The target is protein ElaA from Bacillota.

Target sequence: MEWKIKKFNELSPEELYKIIRLRIEVFVIEQNCIYQDCDGKDLNAYHLYLKKDGNVIACLRILNRGVSYDEVSIGRVVVKKDYRGRGIAKEMLRKAINLIENEMKENKIRISAQAYLENFYGSFGFKKVSDVYLEDGIPHVEMLYISESEKRYA

Starting binder: RHFGFPIDLDEAEYSSMLDSEGGQAHLEWLLERLEDSTDAKDQEVYEATRAFVDSGFTDEAARQALIDVFLAR

Predicted starting complex, target first:
């Protein structure tokens, strides 16, 4: 298995196709939820994904500041069904936060998280900053992460 | 099949989810989504979710049964 991180313009057409295919497979087909997955934001994002045997089996996107929020954001977090229960989502989030802090040099992350993941994101240091709301008919909460790396060093 | 979890959690993470405000709100939403499903797995999830939610999120046997259903394939 191989982790990849690429900006949109660094993805090959085949890589982009496989990322979108996984998102549709899970969000549209498995979740039985019709929505516009290609919302134009992929163009201004880093794409973090896990490859196995020529397929993408997990992915998320990291939106630059100013795309969805003033802060950097994470979304489209998905793991292919047969690869769930192996800690892949947890490892993927750790890699995303590391990229944001150490490569993008950003200290804040704001997300619209599915509500059932409140404590999952909480385990990384995200804090809930809204009541529950519906997004595409699914309960969500807005959450904020603020880096503590300077405090650790001090 | 269609209980709206694009990532699965481990047992400890599901246990923590059931204690959270967001997790409990998601369970109430899940009842509405699964109420009329004819899928056998969806009905199993519905019944376990309903038992826990109807107890006011307090019945320990219902809580564990729901975690077991979420962990099962």
């Amino acid at each position: 298995m191989e982790w990849k991180i690429k900006k949109f313009n660094e993805l090959s057409p085949e890589e982009l196709y496989k990322i979108i295919r996984l998102r549709i497979e899970v969000f549209v087909i498995e979740q039985n939820c019709i929505y516009q997955d290609c919302d134009g934001k992929d163009l201004n994002a880093y794409h973090l994904y896990l490859k196995k045997d020529g397929n993408v089996i997990a992915c998320l996107r990291i939106l630059n500041r100013g795309v969805s929020y003033d802060e950097v954001s994470i979304g489209r977090v998905v793991v292919k069904k047969d690869y769930r229960g192996r800690g892949i989502a947890k490892e993927m989030l750790r890699k995303a936060i590391n990229l944001i802090e150490n490569e993008m040099k950003e200290n804040k992350i704001r997300i619209s998280a599915q509500a059932y993941l409140e404590n999952f994101y909480g385990s990384f240091g995200f804090k809930k900053v809204s009541d529950v709301y519906l997004e595409d008919g699914i309960p969500h909460v807005e959450m904020l992460y603020i880096s503590e790396s300077e405090k650790r060093y001090a | 099949r269609h209980f709206g979890f694009p990532i699965d959690l481990d047992e400890a993470e599901y246990s923590s989810m059931l204690d959270s405000e967001g997790g409990q709100a998601h369970l109430e939403w899940l009842l509405e989504r699964l109420e009329d499903s004819t899928d056998a797995k969806d009905q199993e999830v519905y019944e376990a979710t309903r038992a826990f939610v109807d107890s006011g999120f307090t019945d320990e046997a219902a809580r564990q049964a729901l975690i077991d259903v979420f962990l099962a394939r």

All structures and effects of replacements described here come from computed predictions, not measurements.

## Mutant 1

In the binder's first helix, E13 forms a salt bridge with target K90, and M17 rests on target Y116. Does E13->D + M17->I bring stronger predicted binding than the starting design, our first baseline?

Result: No, predicted binding weakens sharply. The mutant cannot be placed reliably on the target, so there are no new contacts to explain the loss.

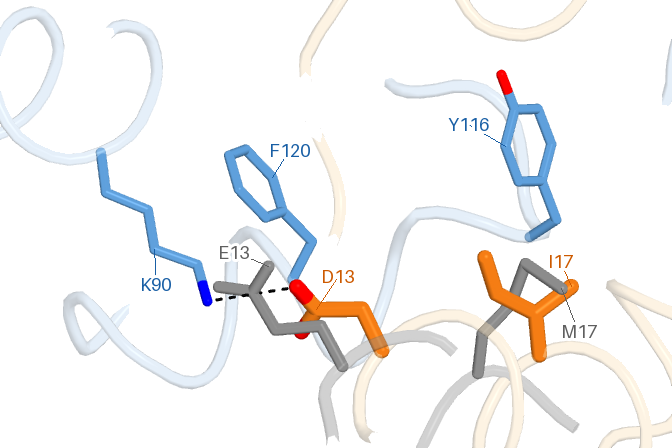
E13->D + M17->I near target K90, Y116 and F120, with old side chains gray, new ones orange and target residues blue. Each close-up shows one of several predicted models, with close polar atoms joined by dashes; the text counts only contacts that most of the models share.

## Mutant 2

Binder loop residue D8 lies against target R84, while W29 in helix 2 touches target I138 and P139 and hydrogen-bonds to the G137 backbone. Does D8->Q + W29->F gain or lose affinity?

Result: It gains predicted affinity and becomes the baseline. Q8 reaches target G85 as well as R84. F29 gives up the hydrogen bond but keeps both nonpolar partners, suggesting that a plain aromatic ring suffices here. Neither replacement can be credited alone.

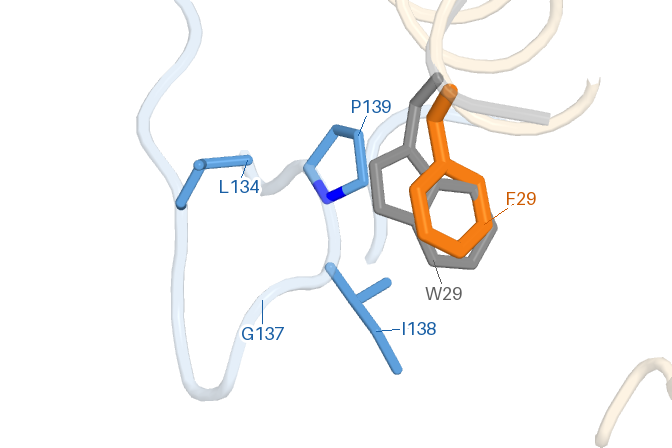
W29->F beside target G137, I138 and P139.

## Mutant 3

Binder L9 nestles against target Y116 and F120, and binder A25 meets target V132. Is L9->E + A25->R bad news for binding?

Result: Yes, the prediction is very bad news. R25 still meets V132, but E9 leaves the aromatic pair for target R84, and binder Q8 loses its former partners. A charge probably suits that nonpolar patch poorly, though R25 may contribute.

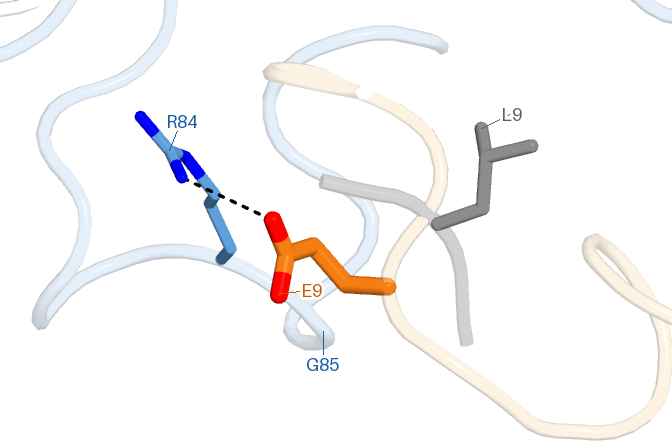
L9->E near target R84 and G85, with the old binder laid onto the new pose.

## Mutant 4

Binder I7 sits among target V77, A89 and L117, and binder F29 covers target I138 and P139. Any binding benefit from I7->T + F29->D?

Result: None; it is a severe predicted liability. No dependable bound arrangement emerges, plausibly because both hydrophobic patches now face smaller, polar side chains.

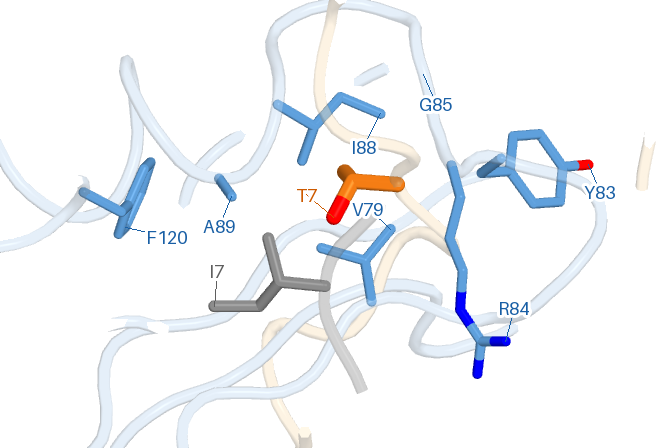
I7->T laid onto the earlier design's pose, near target V79, A89 and F120.

## Mutant 5

Binder I7 occupies that same hydrophobic pocket, while Q64 in helix 4 has no steady target partner. Does I7->V + Q64->R bring stronger binding than the baseline?

Result: No, modelled binding weakens. V7 touches target A89, L117 and F120 but not V77, and R64 finds no partner. Valine may be too short to fill the pocket.

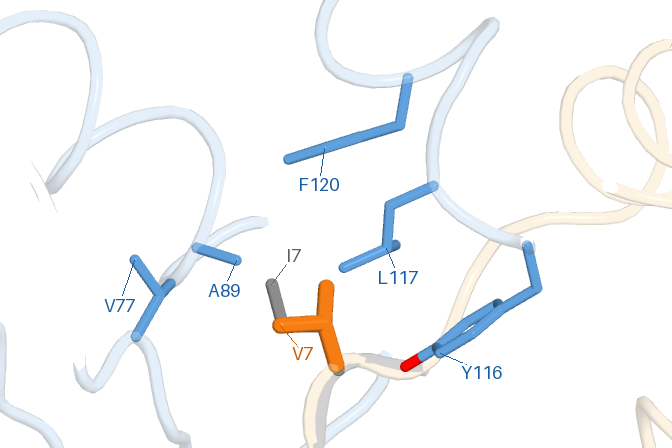
I7->V among target V77, A89, L117 and F120.

## Mutant 6

Binder P6 fits against target V26, F27, Q31, V78 and Y116, while the binder's last residue, R73, grazes target K81. Could you tell me whether P6->A + R73->P loses or gains affinity?

Result: It loses predicted affinity. A6 retains a backbone hydrogen bond to target V79, but its packing shrinks to F27, and P73 makes no lasting contact. Losing the proline ring at position 6 is the likelier cause.

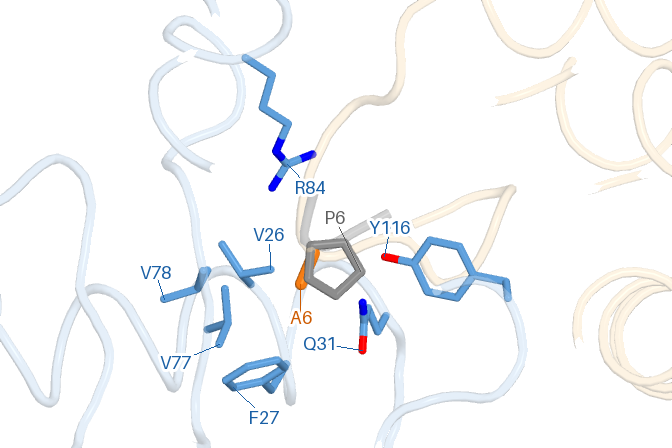
P6->A among target V26, F27, Q31, V78 and Y116.

## Mutant 7

Binder F3 leans on target Q31, and the backbone of binder G22 hydrogen-bonds to target E118. Is F3->R + G22->I bad news for binding?

Result: Yes, computed binding is far poorer, and the complex has no trustworthy structure. A branched side chain might crowd the close approach that glycine allows, but that is conjecture, and the loss of F3 could also matter.

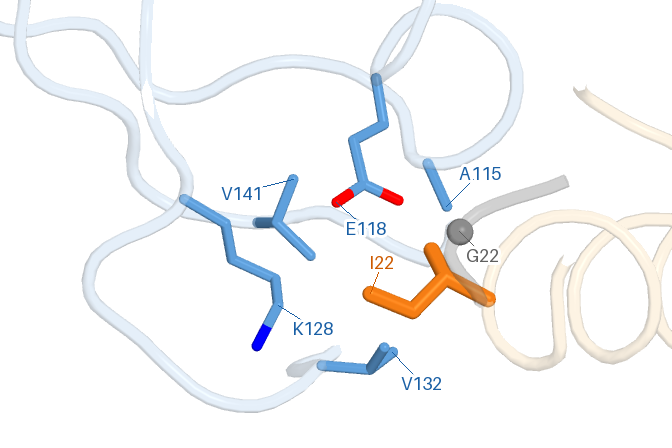
G22->I near target A115, E118, K128 and V132.

## Mutant 8

Binder P6 is tucked against target V26, F27 and their neighbours, and binder F29 against target I138 and P139. Any benefit from P6->A + F29->Y?

Result: None; it is an expected liability for binding. Y29 keeps the same partners, whereas A6 packs against only target F27 and V78. Its new backbone hydrogen bonds to target R84 and Y116 apparently do not make up for the missing ring.

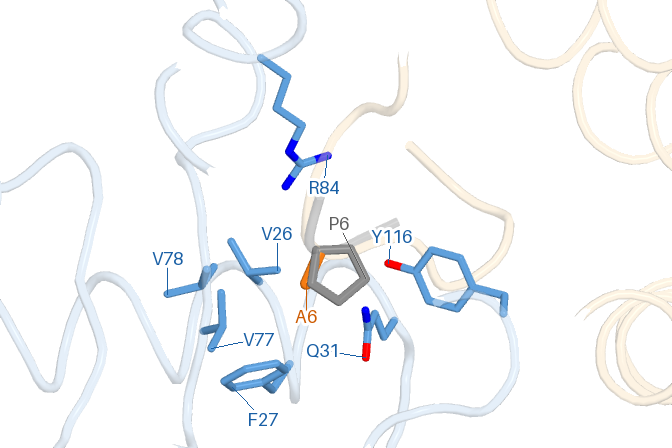
P6->A with target F27, V78, R84 and Y116.

## Mutant 9

In binder helix 2, H26 touches target Y116, and R33 hydrogen-bonds to the backbone of target Q31. Does H26->Y + R33->K strengthen binding?

Result: Yes, stronger binding is predicted, and this becomes the baseline. Y26 spans target Y116 and P139, while K33 bonds to the backbone of target N32. The larger ring may fill the space better, although its effect is not separated from that of K33.

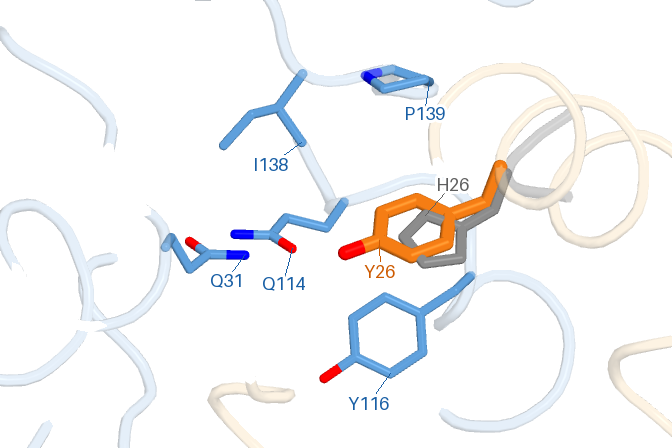
H26->Y near target Q31, Q114, Y116 and P139.

## Mutant 10

Binder P6 contacts target V26, F27, Q31 and Y116, and binder K33 bonds to target N32. Does P6->S + K33->E lose or gain affinity against the baseline?

Result: It loses modelled affinity. S6 keeps the backbone bond to target V79 but packs against only V78, and E33 lets go of N32. Serine probably suits the largely nonpolar hollow poorly, and glutamate cannot donate the hydrogen bond that lysine does.

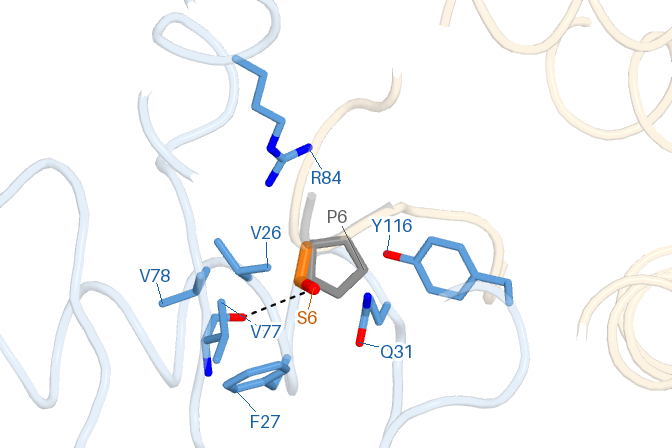
P6->S among target V26, F27, V78 and Y116.

## Mutant 11

Binder P6 fills the hollow by target V26 and F27, and binder Y26 bridges target Y116 and P139. May I ask whether P6->A + Y26->H is bad news?

Result: Yes, predicted binding falls steeply. A6 no longer packs against target V26, Q31 or Y116, and H26 loses P139. Thinner packing at both sites may add up.

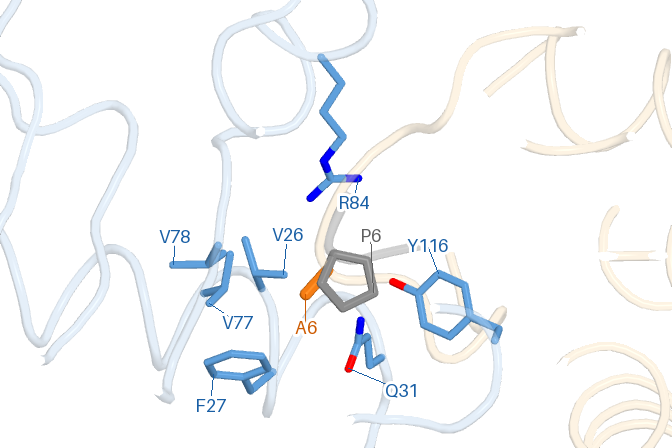
P6->A beside target V26, F27, Q31 and Y116.

## Mutant 12

Binder F3 rests on target Q31, and binder E13 pairs with target K90. Any binding benefit from F3->Y + E13->L?

Result: None; computed binding suffers. Y3 adds a hydrogen bond to Q31, and L13 trades the salt bridge for contact with target N119 and F120. Binder G22 also loses its bond to target E118. The new contacts seem not to repay the lost polar ones.

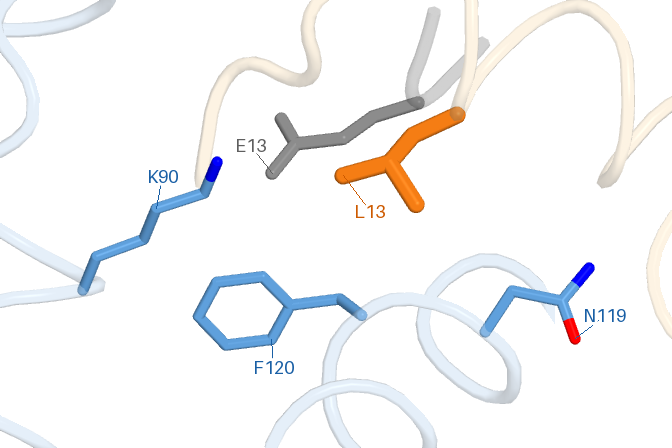
E13->L near target K90, N119 and F120.

## Mutant 13

With binder F3 against target Q31 and binder K33 bonded to target N32, does F3->Y + K33->Q bring stronger binding?

Result: No, binding is predicted to weaken. Y3 only brushes target E30, and Q33 has no stable partner. Either lost contact could be responsible.

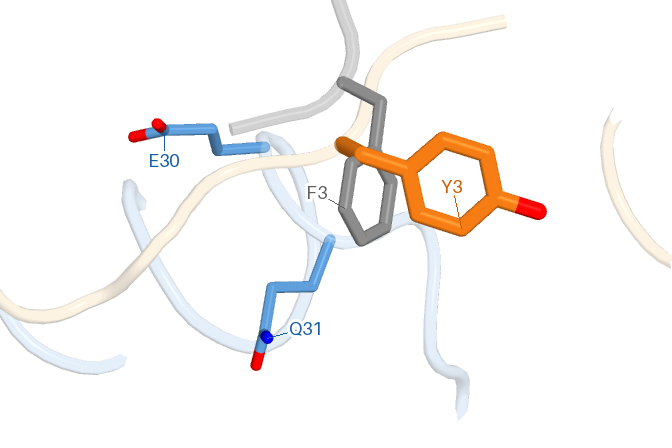
F3->Y beside target E30 and Q31.

## Mutant 14

Binder H2 skims target E30 and K81, while F70 in binder helix 4 makes no steady contact. Does H2->P + F70->L lose or gain affinity?

Result: It gains predicted affinity and becomes the baseline. Neither new residue adds a contact, so the cause is unclear. Nearby, binder G4 gains a backbone hydrogen bond to target Q31, P6 reaches target V78, and I7 reaches target F120. Proline might help by stiffening the loop.

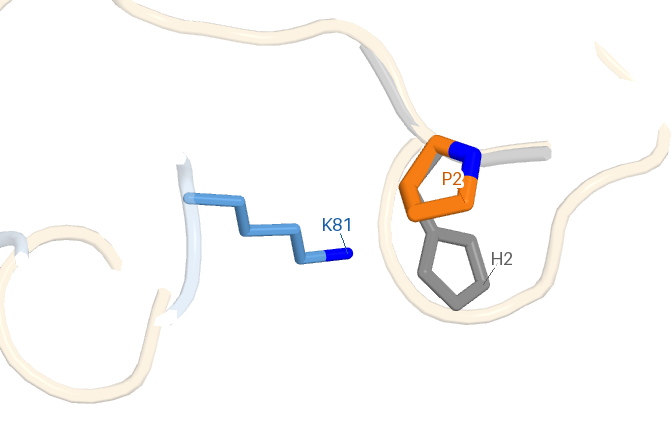
H2->P near target K81.

## Mutant 15

Binder Q8 lies along target R84 and G85, and binder G23 lightly touches target A115, Y116 and E118. Is Q8->L + G23->N bad news for binding?

Result: Yes, a large loss is predicted. L8 keeps only R84. N23 hydrogen-bonds to the Y116 backbone, but binder E21 loses its salt bridge to target K128, and binder G22 its bond to E118. Added bulk at position 23 may dislodge the start of helix 2.

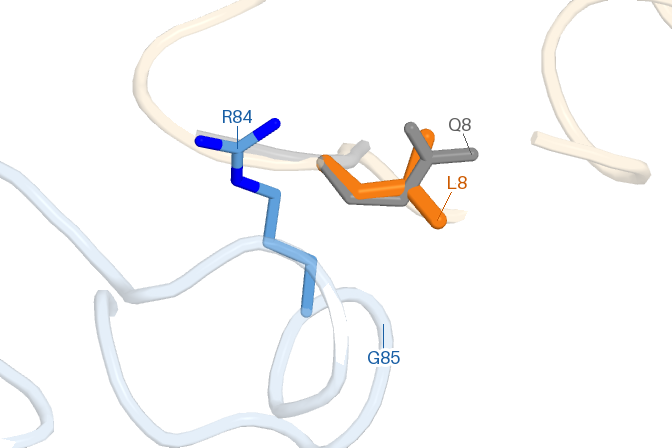
Q8->L beside target R84 and G85.

## Mutant 16

Binder Q8 touches target R84 and G85, and in this baseline binder Y26 hydrogen-bonds to target Q31 and Q114 besides meeting Y116 and P139. Any benefit from Q8->D + Y26->F?

Result: No real benefit or harm is predicted, and the baseline stays. D8 keeps R84, and F26 keeps the packing without the hydrogen bonds. The ring appears to matter more than its hydroxyl.

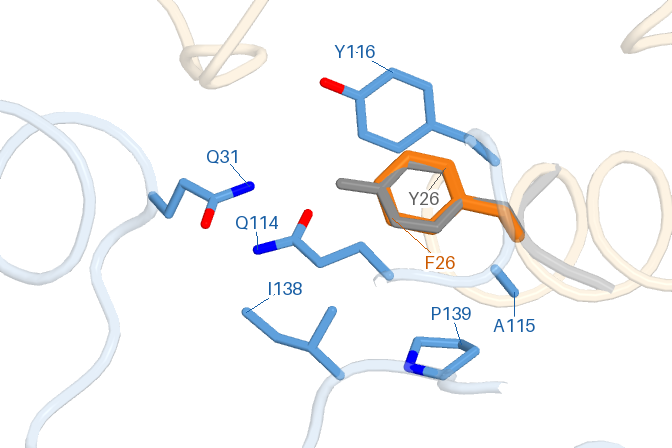
Y26->F among target Q31, Q114, Y116 and P139.

## Mutant 17

Binder P6 and I7 together cover a target surface that includes V26, F27, V77, V78, A89, L117 and F120. Does P6->A + I7->N strengthen binding?

Result: No, modelled binding weakens greatly. A6 packs against only F27 and loses the backbone bond to target V79, while N7 keeps just a backbone bond to target Y116. The loop has probably lost its hydrophobic anchor.

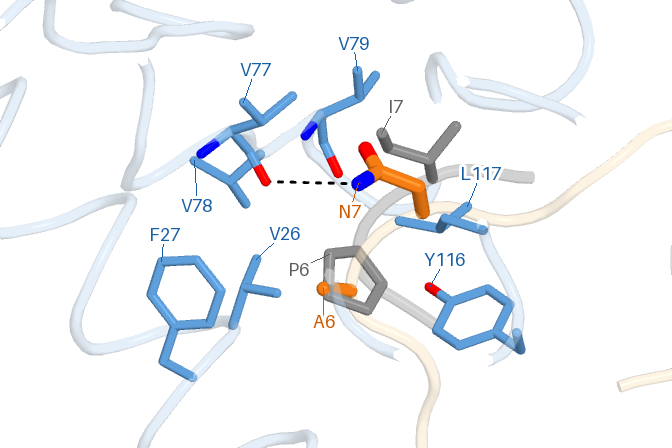
P6->A + I7->N near target V26, F27, V77, V79 and Y116.

## Mutant 18

Binder Q8 sits by target R84 and G85, and binder Y26 offers its hydroxyl to target Q31 and Q114. Does Q8->E + Y26->F lose or gain affinity?

Result: Neither; predicted affinity is about level, and the baseline stays. E8 touches R84, and F26 again rests on target Y116 and P139. The hydroxyl looks dispensable, unless an acidic residue beside R84 offsets its loss.

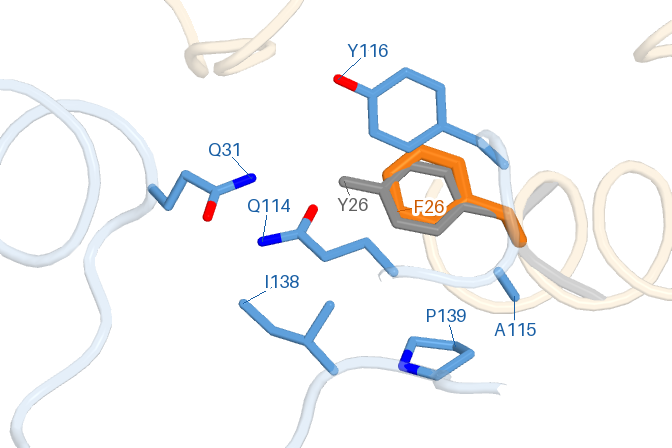
Y26->F with target Q31, Q114, Y116 and P139.

## What does ElaA want from a binder?

The best design is mutant 14, predicted to bind far better than the start. It carries H2->P + D8->Q + H26->Y + W29->F + R33->K + F70->L.

Final sequence: RPFGFPIQLDEAEYSSMLDSEGGQAYLEFLLEKLEDSTDAKDQEVYEATRAFVDSGFTDEAARQALIDVLLAR

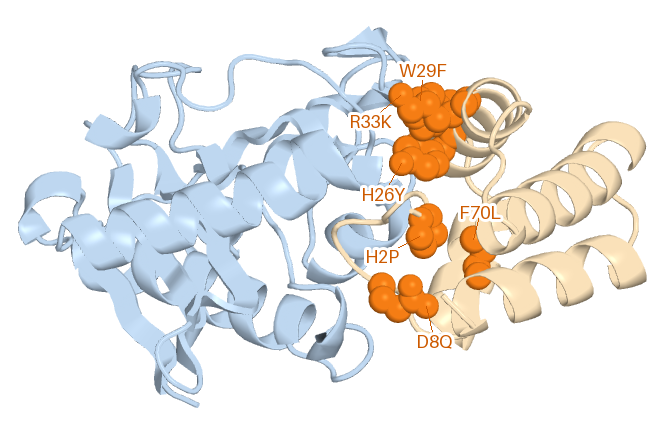
The final complex, with the target pale blue, the binder pale orange and side chains that differ from the start as orange spheres.

Because replacements come in pairs, preferences at single positions are inferences. Above all, the predictions favor a hydrophobic binder loop: proline at 6 against target V26 and F27, isoleucine at 7 among target V77, A89 and L117, and leucine at 9 on target Y116 and F120. Backbone hydrogen bonds hold this loop along the target. Binder position 8 appears to accept glutamine or an acidic residue.

In binder helix 2, the predictions favor tyrosine or phenylalanine at 26 and phenylalanine at 29, covering target Y116, I138 and P139, with lysine at 33 reaching target N32. They also favor keeping binder F3, G22 and G23, along with the salt bridges from binder E13 and E21 to target K90 and K128.

They disfavor smaller or polar side chains at binder positions 6 and 7, charges at 9 and 29, and bulk at 22 and 23. A new hydrogen bond is no assurance of better predicted binding when packing or a salt bridge is lost along the way.